The target is an HPt domain-containing bacterial protein. HPt domains typically relay phosphoryl groups in bacterial signaling, and the sequence here may be one domain of a longer protein.

Target sequence: MGILKSLEIDYSYDIVEEFLSHYTLMCDLMEPLIINLARHDRYGSNISELFRIFHNIKSAAGFMRLDPIIKLTTLAEEICGEARDLQGPANEDFVDWLLLLSDQFNRYKNDIENDAEFFSPLDANIVKIPQKLDV

The binder is a nanobody, a single antibody domain that reaches its target mainly through three loops, CDR1, CDR2 and CDR3. Both chains are numbered sequentially from the first residue shown, so the nanobody numbers do not follow an antibody numbering scheme.

Starting nanobody sequence: QVQLQESGGGLVQAGGSLRLSCAASGTISDDLGMGWYRQAPGKEREFVAAIINGRIALYADSVKGRFTISRDNAKNTVYLQMNSLKPEDTAVYYCAVEDWLVANPGSIIYWGQGTQVTVSS

Predicted complex (target, then binder):
Amino acid sequence: MGILKSLEIDYSYDIVEEFLSHYTLMCDLMEPLIINLARHDRYGSNISELFRIFHNIKSAAGFMRLDPIIKLTTLAEEICGEARDLQGPANEDFVDWLLLLSDQFNRYKNDIENDAEFFSPLDANIVKIPQKLDV
Amino acid sequence: QVQLQESGGGLVQAGGSLRLSCAASGTISDDLGMGWYRQAPGKEREFVAAIINGRIALYADSVKGRFTISRDNAKNTVYLQMNSLKPEDTAVYYCAVEDWLVANPGSIIYWGQGTQVTVSS
């Protein structure tokens, strides 16, 4: 029994559909915000918005008990929280790392929608957290 | 085979502090997380804190600001400083080595035996 069917057993169909709609919207917003972190004039607003996106996903995944998503958003939120205290712009390593996160969140989305038995493995490069985030 | 040994648990009054230690019998790769989980009576084991890649400390929301995790790589030891303790912190605390970013079943590579923390009113 896959992830989607398990969620539909544990929660109402309407709750699962609302979660997936919200999750998809948050994922679609990530990449444009990430790319523009390299611009000094966009950094502050975009890092704050990314922090809010990861926090929102974490809260929703928490209600659904989706551990891989909770863990990835916990990491993303903490690093973005650190980044909000910086002047920016984001360096190349930080932008690339965030793009890996965005790709992983989309893989998790596909895993749910396709009723996969397990979530996809994490990209191994995500564990290589950048030491410095700004230029 | 690495073994994890916890110490520092005990009985403490609310508002008090404790420091837990977890010593590993061998070297733990920097790529792995070391951390703490806890299990209160009648509840599932829950995440408390982890330190990953020597770079970042992560905390459950319920303990953030009160607990501090640190790691001494030379001693293969992780510490959990617990301040402003509350009765709801009462649990058995387990040290764990985890591939923290591989969140499917089996992400915990090693578990400790656990140490009891009891916080009285």
């Amino acid at each position: 029994m896959g992830i989607l069917k398990s969620l539909e057993i544990d929660y109402s169909y309407d709750i699962v559909e609302e979660f997936l709609s919200h999750y998809t919207l948050m994922c679609d917003l990530m990449e444009p915000l990430i790319i523009n972190l390299a611009r000094h004039d966009r950094y502050g607003s975009n890092i704050s918005e990314l922090f809010r996106i990861f926090h929102n996903i974490k809260s929703a995944a928490g209600f659904m008990r989706l551990d891989p998503i909770i863990k990835l958003t916990t990491l993303a939120e903490e690093i973005c929280g650190e980044a909000r205290d910086l002047q920016g712009p984001a360096n190349e390593d930080f932008v690339d790392w965030l793009l890996l996160l965005s790709d992983q969140f989309n893989r998790y989305k596909n895993d749910i929608e396709n009723d996969a038995e397990f979530f996809s493995p994490l990209d191994a490069n995500i564990v290589k957290i950048p030491q410095k985030l700004d230029v | 085979q690495v073994q994890l040994q916890e110490s520092g648990g005990g009985l403490v009054q609310a508002g008090g502090s404790l420091r837990l230690s977890c010593a590993a019998s061998g070297t733990i790769s920097d790529d792995l997380g070391m951390g703490w989980y806890r299990q209160a009576p009648g509840k599932e084991r829950e995440f408390v804190a982890a330190i990953i890649n020597g770079r970042i400390a992560l905390y459950a929301d319920s303990v953030k600001g009160r607990f501090t995790i640190s790691r001494d790589n030379a001693k293969n030891t992780v510490y959990l400083q617990m301040n402003s303790l509350k009765p709801e912190d009462t649990a058995v605390y387990y040290c764990a080595v985890e591939d923290w970013l591989v969140a499917n079943p089996g992400s915990i590579i090693y578990w400790g035996q656990g140490t009891q923390v009891t916080v009285s009113s």

The site on the target combines a helical face with a nearby loop segment. The helices contribute Lys58, Lys71, Thr74, Leu75, Glu77, Glu78, Ile79 and Glu82, along with Ala124 and Val127. The loops contribute Phe118 to Asp123, Lys128 to Gln131, and Leu133. The surface is therefore mixed, with greasy patches around Leu75, Ile79, Leu122 and Ile129 lying among charged lysines and glutamates.

All the binding effects here are predictions, obtained by scoring interfaces that a model generates; structures and outcomes alike are computed, not measured.

In the modelled starting complex, CDR2 of the nanobody does much of the work. The side chain of Asn53 hydrogen-bonds to the target backbone at Val127. Arg55 forms a salt bridge with Glu82, hydrogen-bonds to the backbone of Pro130 and lies against Ile129 and Gln131. Ile56 rests on Glu78, Ile79 and Ile129, and Leu58 on Leu75 and Glu78. Just beyond CDR2, the framework residues Asp61 and Lys64 pair with target Lys58 and Glu78. In CDR3, Glu98 pairs with Lys71, Trp100 covers the same lysine, and Leu101 sits on Leu122. This design is the first template; a variant replaces it only if its predicted binding is better.

Model output for L58F with A103V: impaired binding to the target is predicted, so the template stays. In the template, Leu58 of CDR2 fills a spot against target Leu75 and Glu78, while Ala103 of CDR3 only grazes Pro68. The model does not settle on a reliable placement for the variant, so its new contacts cannot be read. Phe58 is still hydrophobic but bulkier than leucine, and may fit the spot less well. The share owed to Val103 is unknown.

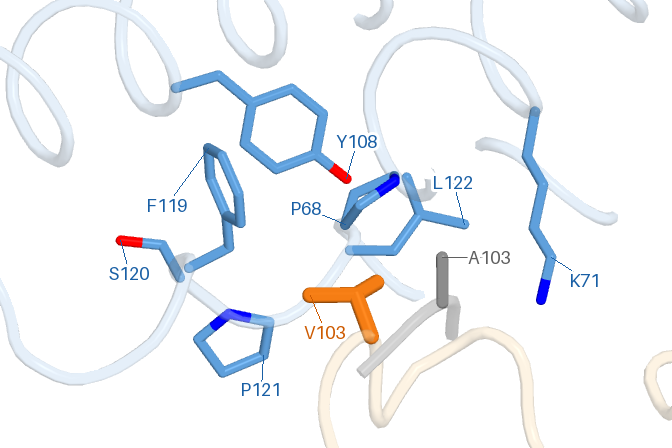
A103V in CDR3, with target residues Pro68, Lys71, Phe119 and Pro121 among those drawn. These views use one predicted model apiece and draw its polar contacts as dashes; only those that persist from model to model count as bonds in the text.

In our computational screen, the combination of I52F, L58I and A103D is predicted to weaken binding, and the template is unchanged. Ile52 in CDR2 has no steady partner on the target to begin with, Leu58 covers Leu75 and Glu78, and Ala103 has its light touch on Pro68. No trustworthy arrangement emerges for the three replacements. One plausible cost is Asp103, which brings a negative charge to a spot where the neighbor is a nonpolar proline, but the three mutations cannot be separated.

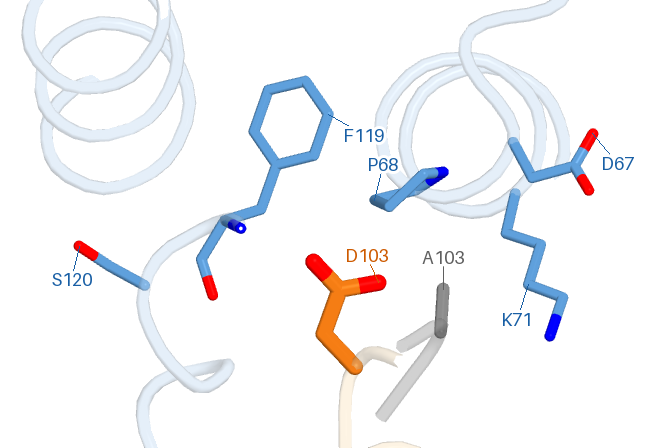
A103D in CDR3, with target residues Asp67, Pro68, Lys71, Phe119 and Ser120 drawn.

Predicted binding after N53F and L101W is weaker, and the template is kept. Asn53 in CDR2 gives the template a side-chain hydrogen bond to the backbone of target Val127, and Leu101 in CDR3 sits on Leu122. The variant's own interface is not modelled with confidence. A phenylalanine side chain cannot make a hydrogen bond like asparagine's, so losing that link is a likely part of the cost. Whether the much larger Trp101 adds to it is not resolved.

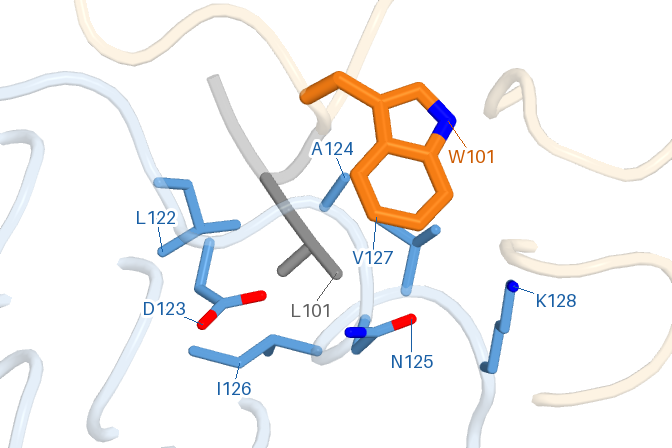
L101W in CDR3, laid onto the earlier design's pose, with target residues Leu122, Ala124 and Val127 among those drawn.

Model output for L101P with S107Y: binding to the target is predicted to be impaired, and nothing is carried forward. Leu101 supplies a greasy contact with target Leu122, while Ser107, also in CDR3, comes only marginally close to Lys71. The variant has no dependable modelled pose. Proline is smaller than leucine and stiffens the chain, so it may cover Leu122 less well. Tyr107 could contribute too, since it puts a large ring where a small side chain was.

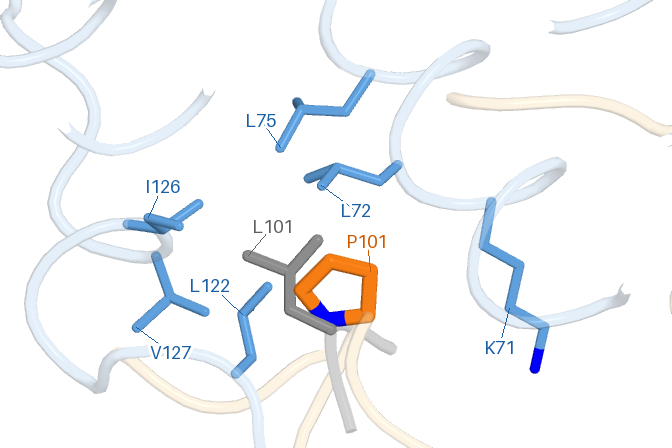
L101P in CDR3, with target residues Lys71, Leu75, Leu122 and Val127 among those drawn.

In our computational screen, W100L together with S107R is predicted to weaken binding by a large margin, and the template holds. Trp100 in CDR3 lies broadly over target Lys71, and Ser107 reaches the edge of the same lysine. How the variant would sit is too uncertain to describe. Leucine is hydrophobic but lacks tryptophan's large aromatic surface, which probably matters for covering the lysine. Arg107 also brings a positive charge toward a positive residue, though the pair cannot be split into separate effects.

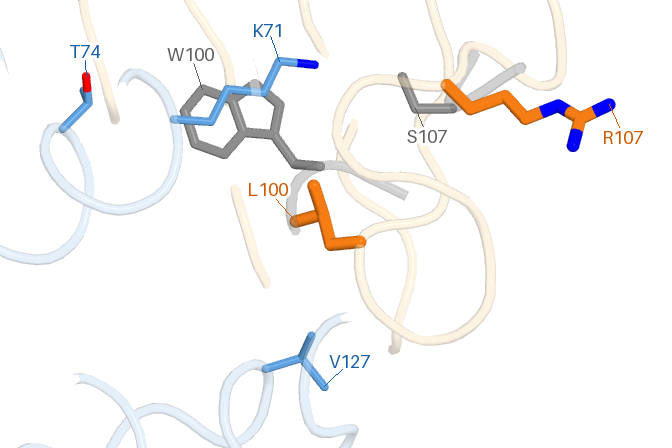
W100L and S107R in CDR3, laid onto the earlier design's pose, with target residues Lys71, Thr74 and Val127 drawn.

Predicted binding after L101N and S107D is weaker, so the template does not change. Leu101 again gives up its place on target Leu122, this time to a polar side chain, and Ser107 near Lys71 becomes negatively charged. The modelled pose is not reliable enough to show what replaces the old contacts. Asparagine is poorly suited to covering a leucine, which is a reasonable partial explanation. Opposite charge at 107 might look favorable beside a lysine, but any such benefit does not rescue the variant.

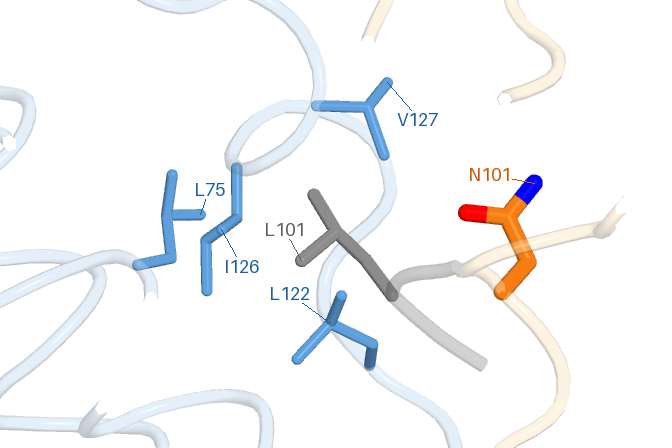
L101N in CDR3, laid onto the earlier design's pose, with target residues Leu75, Leu122, Ile126 and Val127 drawn.

Model output for L58N with W100F: strongly impaired binding to the target is predicted, and the template remains. This variant alters two anchors at once, Leu58 on Leu75 and Glu78, and Trp100 on Lys71. The model offers no firm placement for either new side chain. Asn58 is polar where the template has a greasy contact, and Phe100 keeps an aromatic ring but a smaller one than tryptophan's. Either change could carry the loss, and this pairing does not tell which.

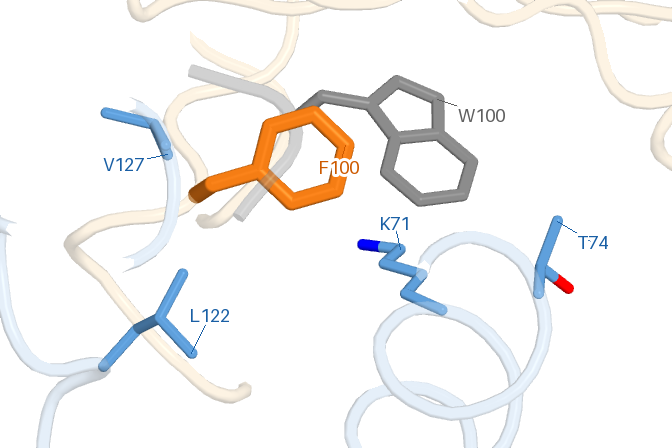
W100F in CDR3, with target residues Lys71, Thr74, Leu122 and Val127 drawn.

In our computational screen, W100L with L101I is predicted to weaken binding, and the template is retained. The template places Trp100 on target Lys71 and Leu101 on Leu122. The variant keeps both positions hydrophobic, yet its interface cannot be placed with confidence. The smaller, non-aromatic Leu100 probably covers less of the lysine. Isoleucine is as greasy as leucine and differs mainly in where it branches, so its part in the result stays open.

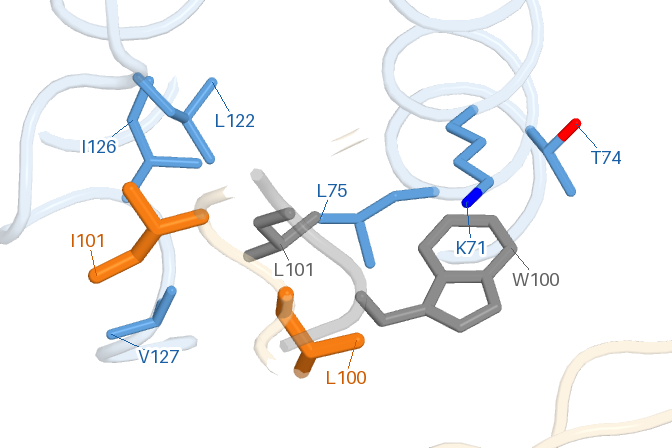
W100L and L101I in CDR3, laid onto the earlier design's pose, with target residues Lys71, Leu75 and Leu122 among those drawn.

Predicted binding after L32Q and I56V is stronger, and this variant becomes the new template. Residue 32, in CDR1, has no steady contact with the target either before or after the change. In CDR2, Ile56 touches Glu78, Ile79 and Ile129; the slightly smaller Val56 keeps Glu78 and Ile129, and trades Ile79 for Leu75. A compact greasy side chain evidently still suits this patch in the model. The contacts do not show why the variant is better, or which mutation deserves the credit.

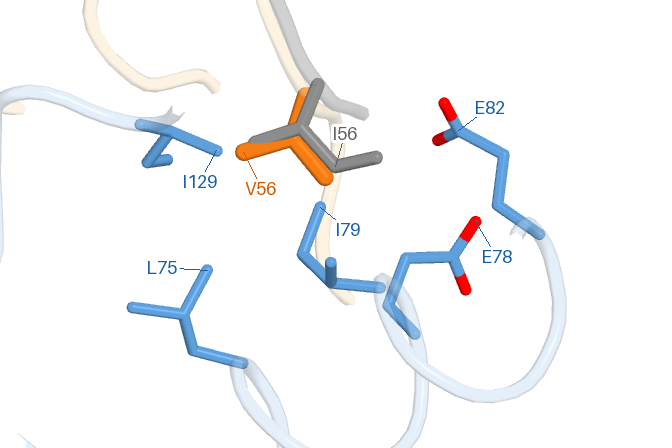
I56V in CDR2, with target residues Leu75, Glu78, Ile79, Glu82 and Ile129 drawn.

Model output for R55N with Y59D: severely impaired binding to the target is predicted, so both mutations are dropped. In the template, Arg55 of CDR2 pairs with target Glu82, lies against Ile129 and hydrogen-bonds to the backbone of Pro130. Tyr59 merely brushes Thr74. The variant's pose is unclear, but asparagine has no charge with which to keep the salt bridge, and it is much shorter than arginine. That loss probably weighs heavily, with an unknown addition from Asp59.

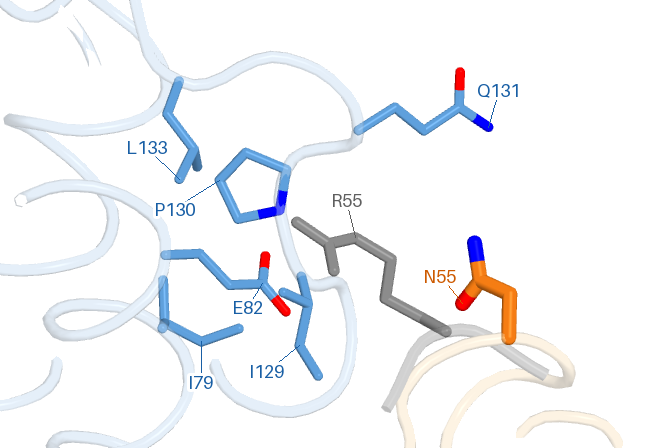
R55N in CDR2, with target residues Ile79, Glu82, Ile129, Pro130, Gln131 and Leu133 drawn.

In our computational screen, D31N with I52L is predicted to strengthen binding, and both mutations enter the template. Asp31 in CDR1 rests against target Val127, and Asn31 keeps only a faint touch there. Residue 52 in CDR2 changes the other way: Ile52 has no steady partner, whereas Leu52 settles on Val127. One hydrophobic side chain meeting another is a sensible source of the gain, although the removal of a negative charge at 31 may also play a part.

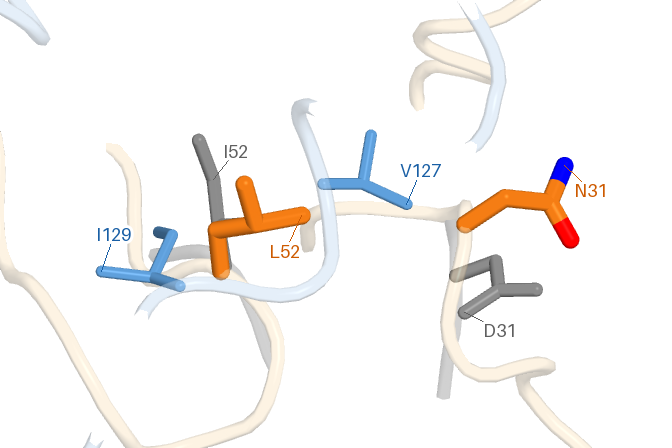
D31N in CDR1 and I52L in CDR2, with target residues Val127 and Ile129 drawn.

Predicted binding after M34I, V102I and I109L is stronger, and the variant is the new template. The contacts barely account for it. Residue 34 in CDR1 and residue 109 in CDR3 touch nothing on the target before or after, and Ile102 in CDR3 gains no more than a glancing approach to Lys71. All three mutations swap one hydrophobic side chain for another. They might act through the nanobody's own packing, but the contacts cannot confirm that.

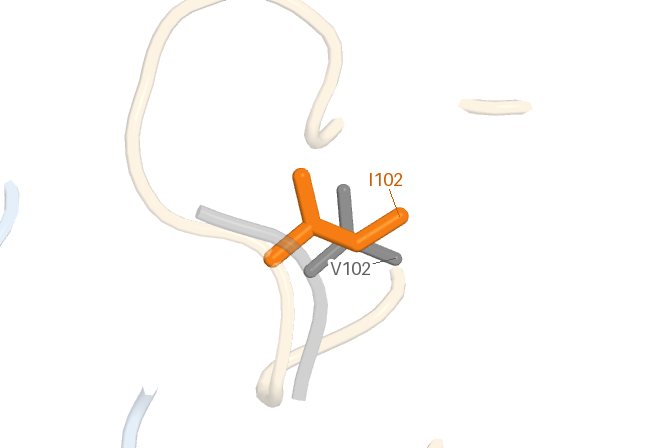
V102I in CDR3, with no target residue close enough to be drawn.

Model output for R55L with S107P: binding to the target is predicted to be greatly impaired, and the template stands. Arg55 still has its salt bridge with target Glu82, its hydrogen bond to the backbone of Pro130 and its contact with Ile129. Ser107 still has only a slight touch on Lys71. No clear pose is available for the variant. Leucine could in principle stay greasy against Ile129, but it can neither pair with a glutamate nor hydrogen-bond through its side chain, which likely explains part of the drop.

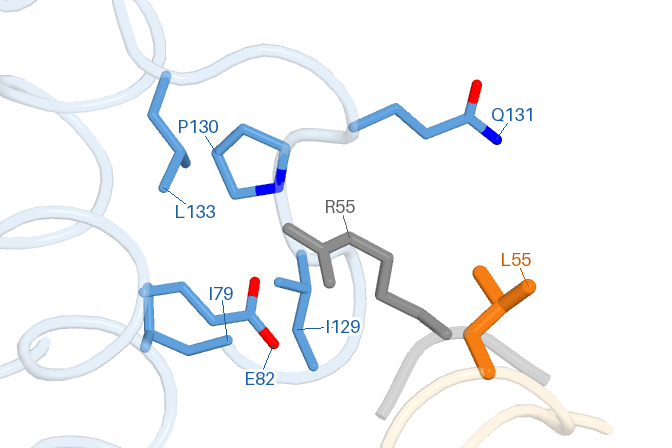
R55L in CDR2, with target residues Ile79, Glu82, Ile129, Pro130, Gln131 and Leu133 drawn.

In our computational screen, L58I with A103G is predicted to weaken binding greatly, and the template is unchanged. Here the variant's contacts can be read. Leu58 touches Thr74, Leu75 and Glu78, while Ile58 keeps only Thr74. Ala103, which now sits on Phe119, gives way to a glycine that just skims Phe119 and Pro121. Leu101 also loses its hold on Leu122. The shrinking greasy contact fits the result, but the two mutations share responsibility for it.

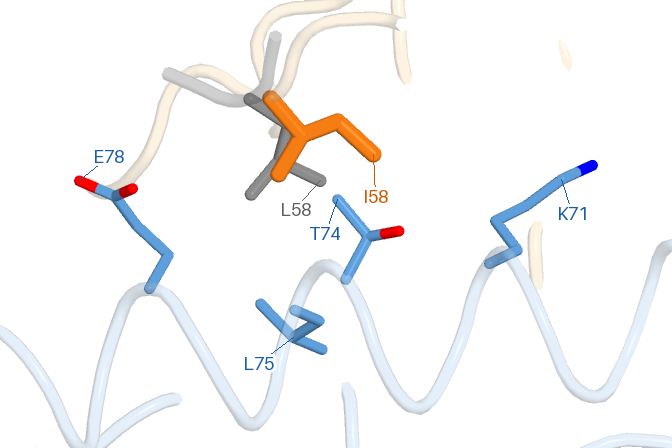
L58I in CDR2, with target residues Lys71, Thr74, Leu75 and Glu78 drawn.

Predicted binding after G33A and N104G is stronger, and the pair moves into the template. Residue 33 in CDR1 has no steady target contact in either form. In CDR3, Asn104 has slight touches on Pro68 and Phe118, and Gly104 gives them up. The neighboring Ala103 shifts its contact from Phe119 to Pro121. Counting contacts would not predict a gain here, so the reason remains open; added freedom in the loop at Gly104 is only a possibility.

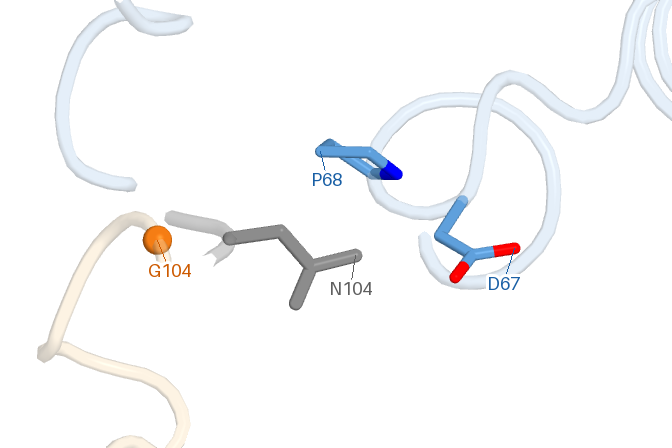
N104G in CDR3, with target residues Asp67 and Pro68 drawn.

Model output for A57V with A103S: impaired binding to the target is predicted, and the template is kept. Residue 57 in CDR2 makes the same marginal contact with Glu78 as alanine or as valine. Ser103 exchanges the alanine's contact with Pro121 for a side-chain hydrogen bond to the backbone of Phe119. The new hydrogen bond does not bring a predicted improvement. Serine is more polar than alanine, and may pay for leaving water in a largely greasy corner, but Val57 is not cleared of blame.

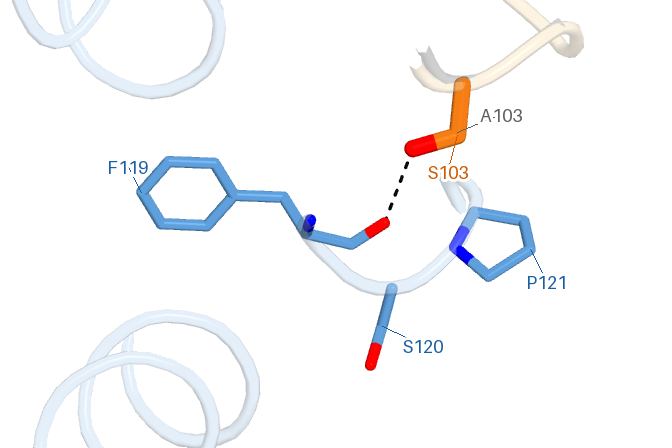
A103S in CDR3, with target residues Phe119, Ser120 and Pro121 drawn.

In our computational screen, L58S with A103V is predicted to weaken binding by a wide margin, and neither mutation is kept. Val103 holds on to Pro121, but Ser58 is left with a faint touch on Thr74 in place of leucine's contacts with Thr74, Leu75 and Glu78. The disturbance spreads: Val56 leaves Ile129, and the salt bridges from Asp61 to Lys58 and from Lys64 to Glu78 are gone, leaving Lys64 near the like-charged Lys58. Arg55 gains a contact with Ile79. A small polar side chain at 58 probably cannot replace the greasy one.

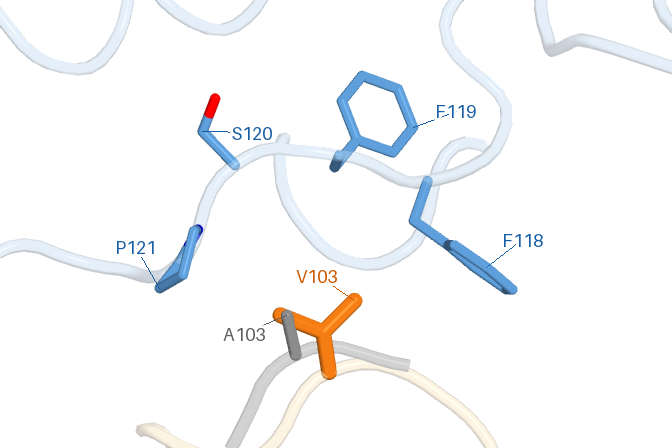
A103V in CDR3, with target residues Phe118, Phe119, Ser120 and Pro121 drawn.

Predicted binding after L58V and A103L is much weaker, and the template is untouched. Val58 keeps Thr74 but loses Leu75 and Glu78. Leu103 does the opposite, adding Pro68 and Phe119 to Pro121, and Leu52 gains Ile129, while Pro105 in CDR3 loses Phe118. More contact at 103 therefore does not bring better predicted binding. The shorter valine at 58 is a likely contributor, though the larger side chain at 103 may also disturb the loop.

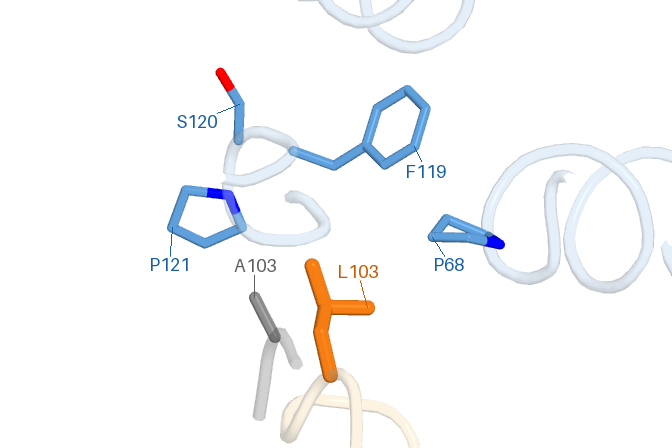
A103L in CDR3, with target residues Pro68, Phe119, Ser120 and Pro121 drawn.

The best design overall is the template that carries L32Q, I56V, D31N, I52L, M34I, V102I, I109L, G33A and N104G. Its predicted binding is far better than that of the starting design, and its interface is modelled with confidence.

Final nanobody sequence: QVQLQESGGGLVQAGGSLRLSCAASGTISDNQAIGWYRQAPGKEREFVAAILNGRVALYADSVKGRFTISRDNAKNTVYLQMNSLKPEDTAVYYCAVEDWLIAGPGSILYWGQGTQVTVSS

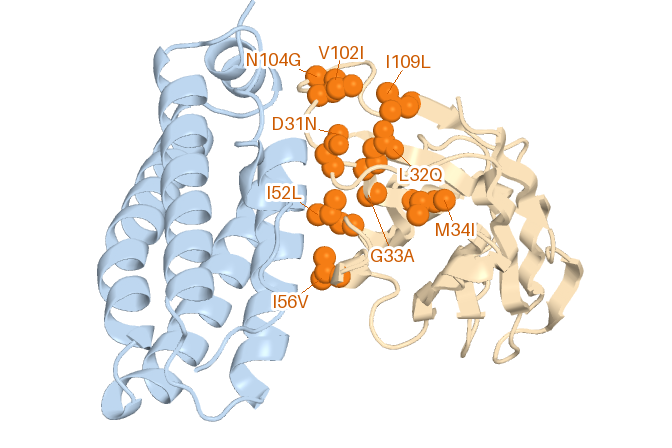
The whole final complex, target in pale blue and nanobody in pale orange, with the side chains that differ from the start shown as orange spheres.

The predictions favor a binder that joins polar anchors to well-fitted greasy contacts. In CDR2, position 55 wants a long, positively charged side chain: Arg55 meets Glu82, the backbone of Pro130, Ile129 and Gln131, and both replacements, asparagine and leucine, come with large predicted losses. Position 53 favors a side chain that can hydrogen-bond to the backbone of Val127, as asparagine does. Position 58 favors leucine, which covers Thr74, Leu75 and Glu78; phenylalanine, isoleucine, valine, asparagine and serine all appear in weaker variants, always alongside other mutations. Compact hydrophobic residues suit positions 52 and 56, where Leu52 now rests on Leu75, and Val56 on Glu78, Ile79 and Ile129.

In CDR3, position 100 favors tryptophan, which spans Lys71, Leu75 and Leu122; leucine and phenylalanine are smaller and fare worse in their combinations. Position 101 favors leucine against Leu122 and Ala124. Position 103 seems best left as alanine, since smaller, larger and more polar choices all sit in losing variants, though never alone. Position 107 is likewise safest as serine. The charged pairs also look worth preserving: Glu98 with Lys71, Asp61 with Lys58, and Lys64 with Glu78. What to avoid is trimming or polarizing the greasy anchors, removing the charge at 55, or adding bulk at 103 merely to gain contact. Some predicted gains come from residues that hardly touch the target, so contacts alone do not tell the whole story.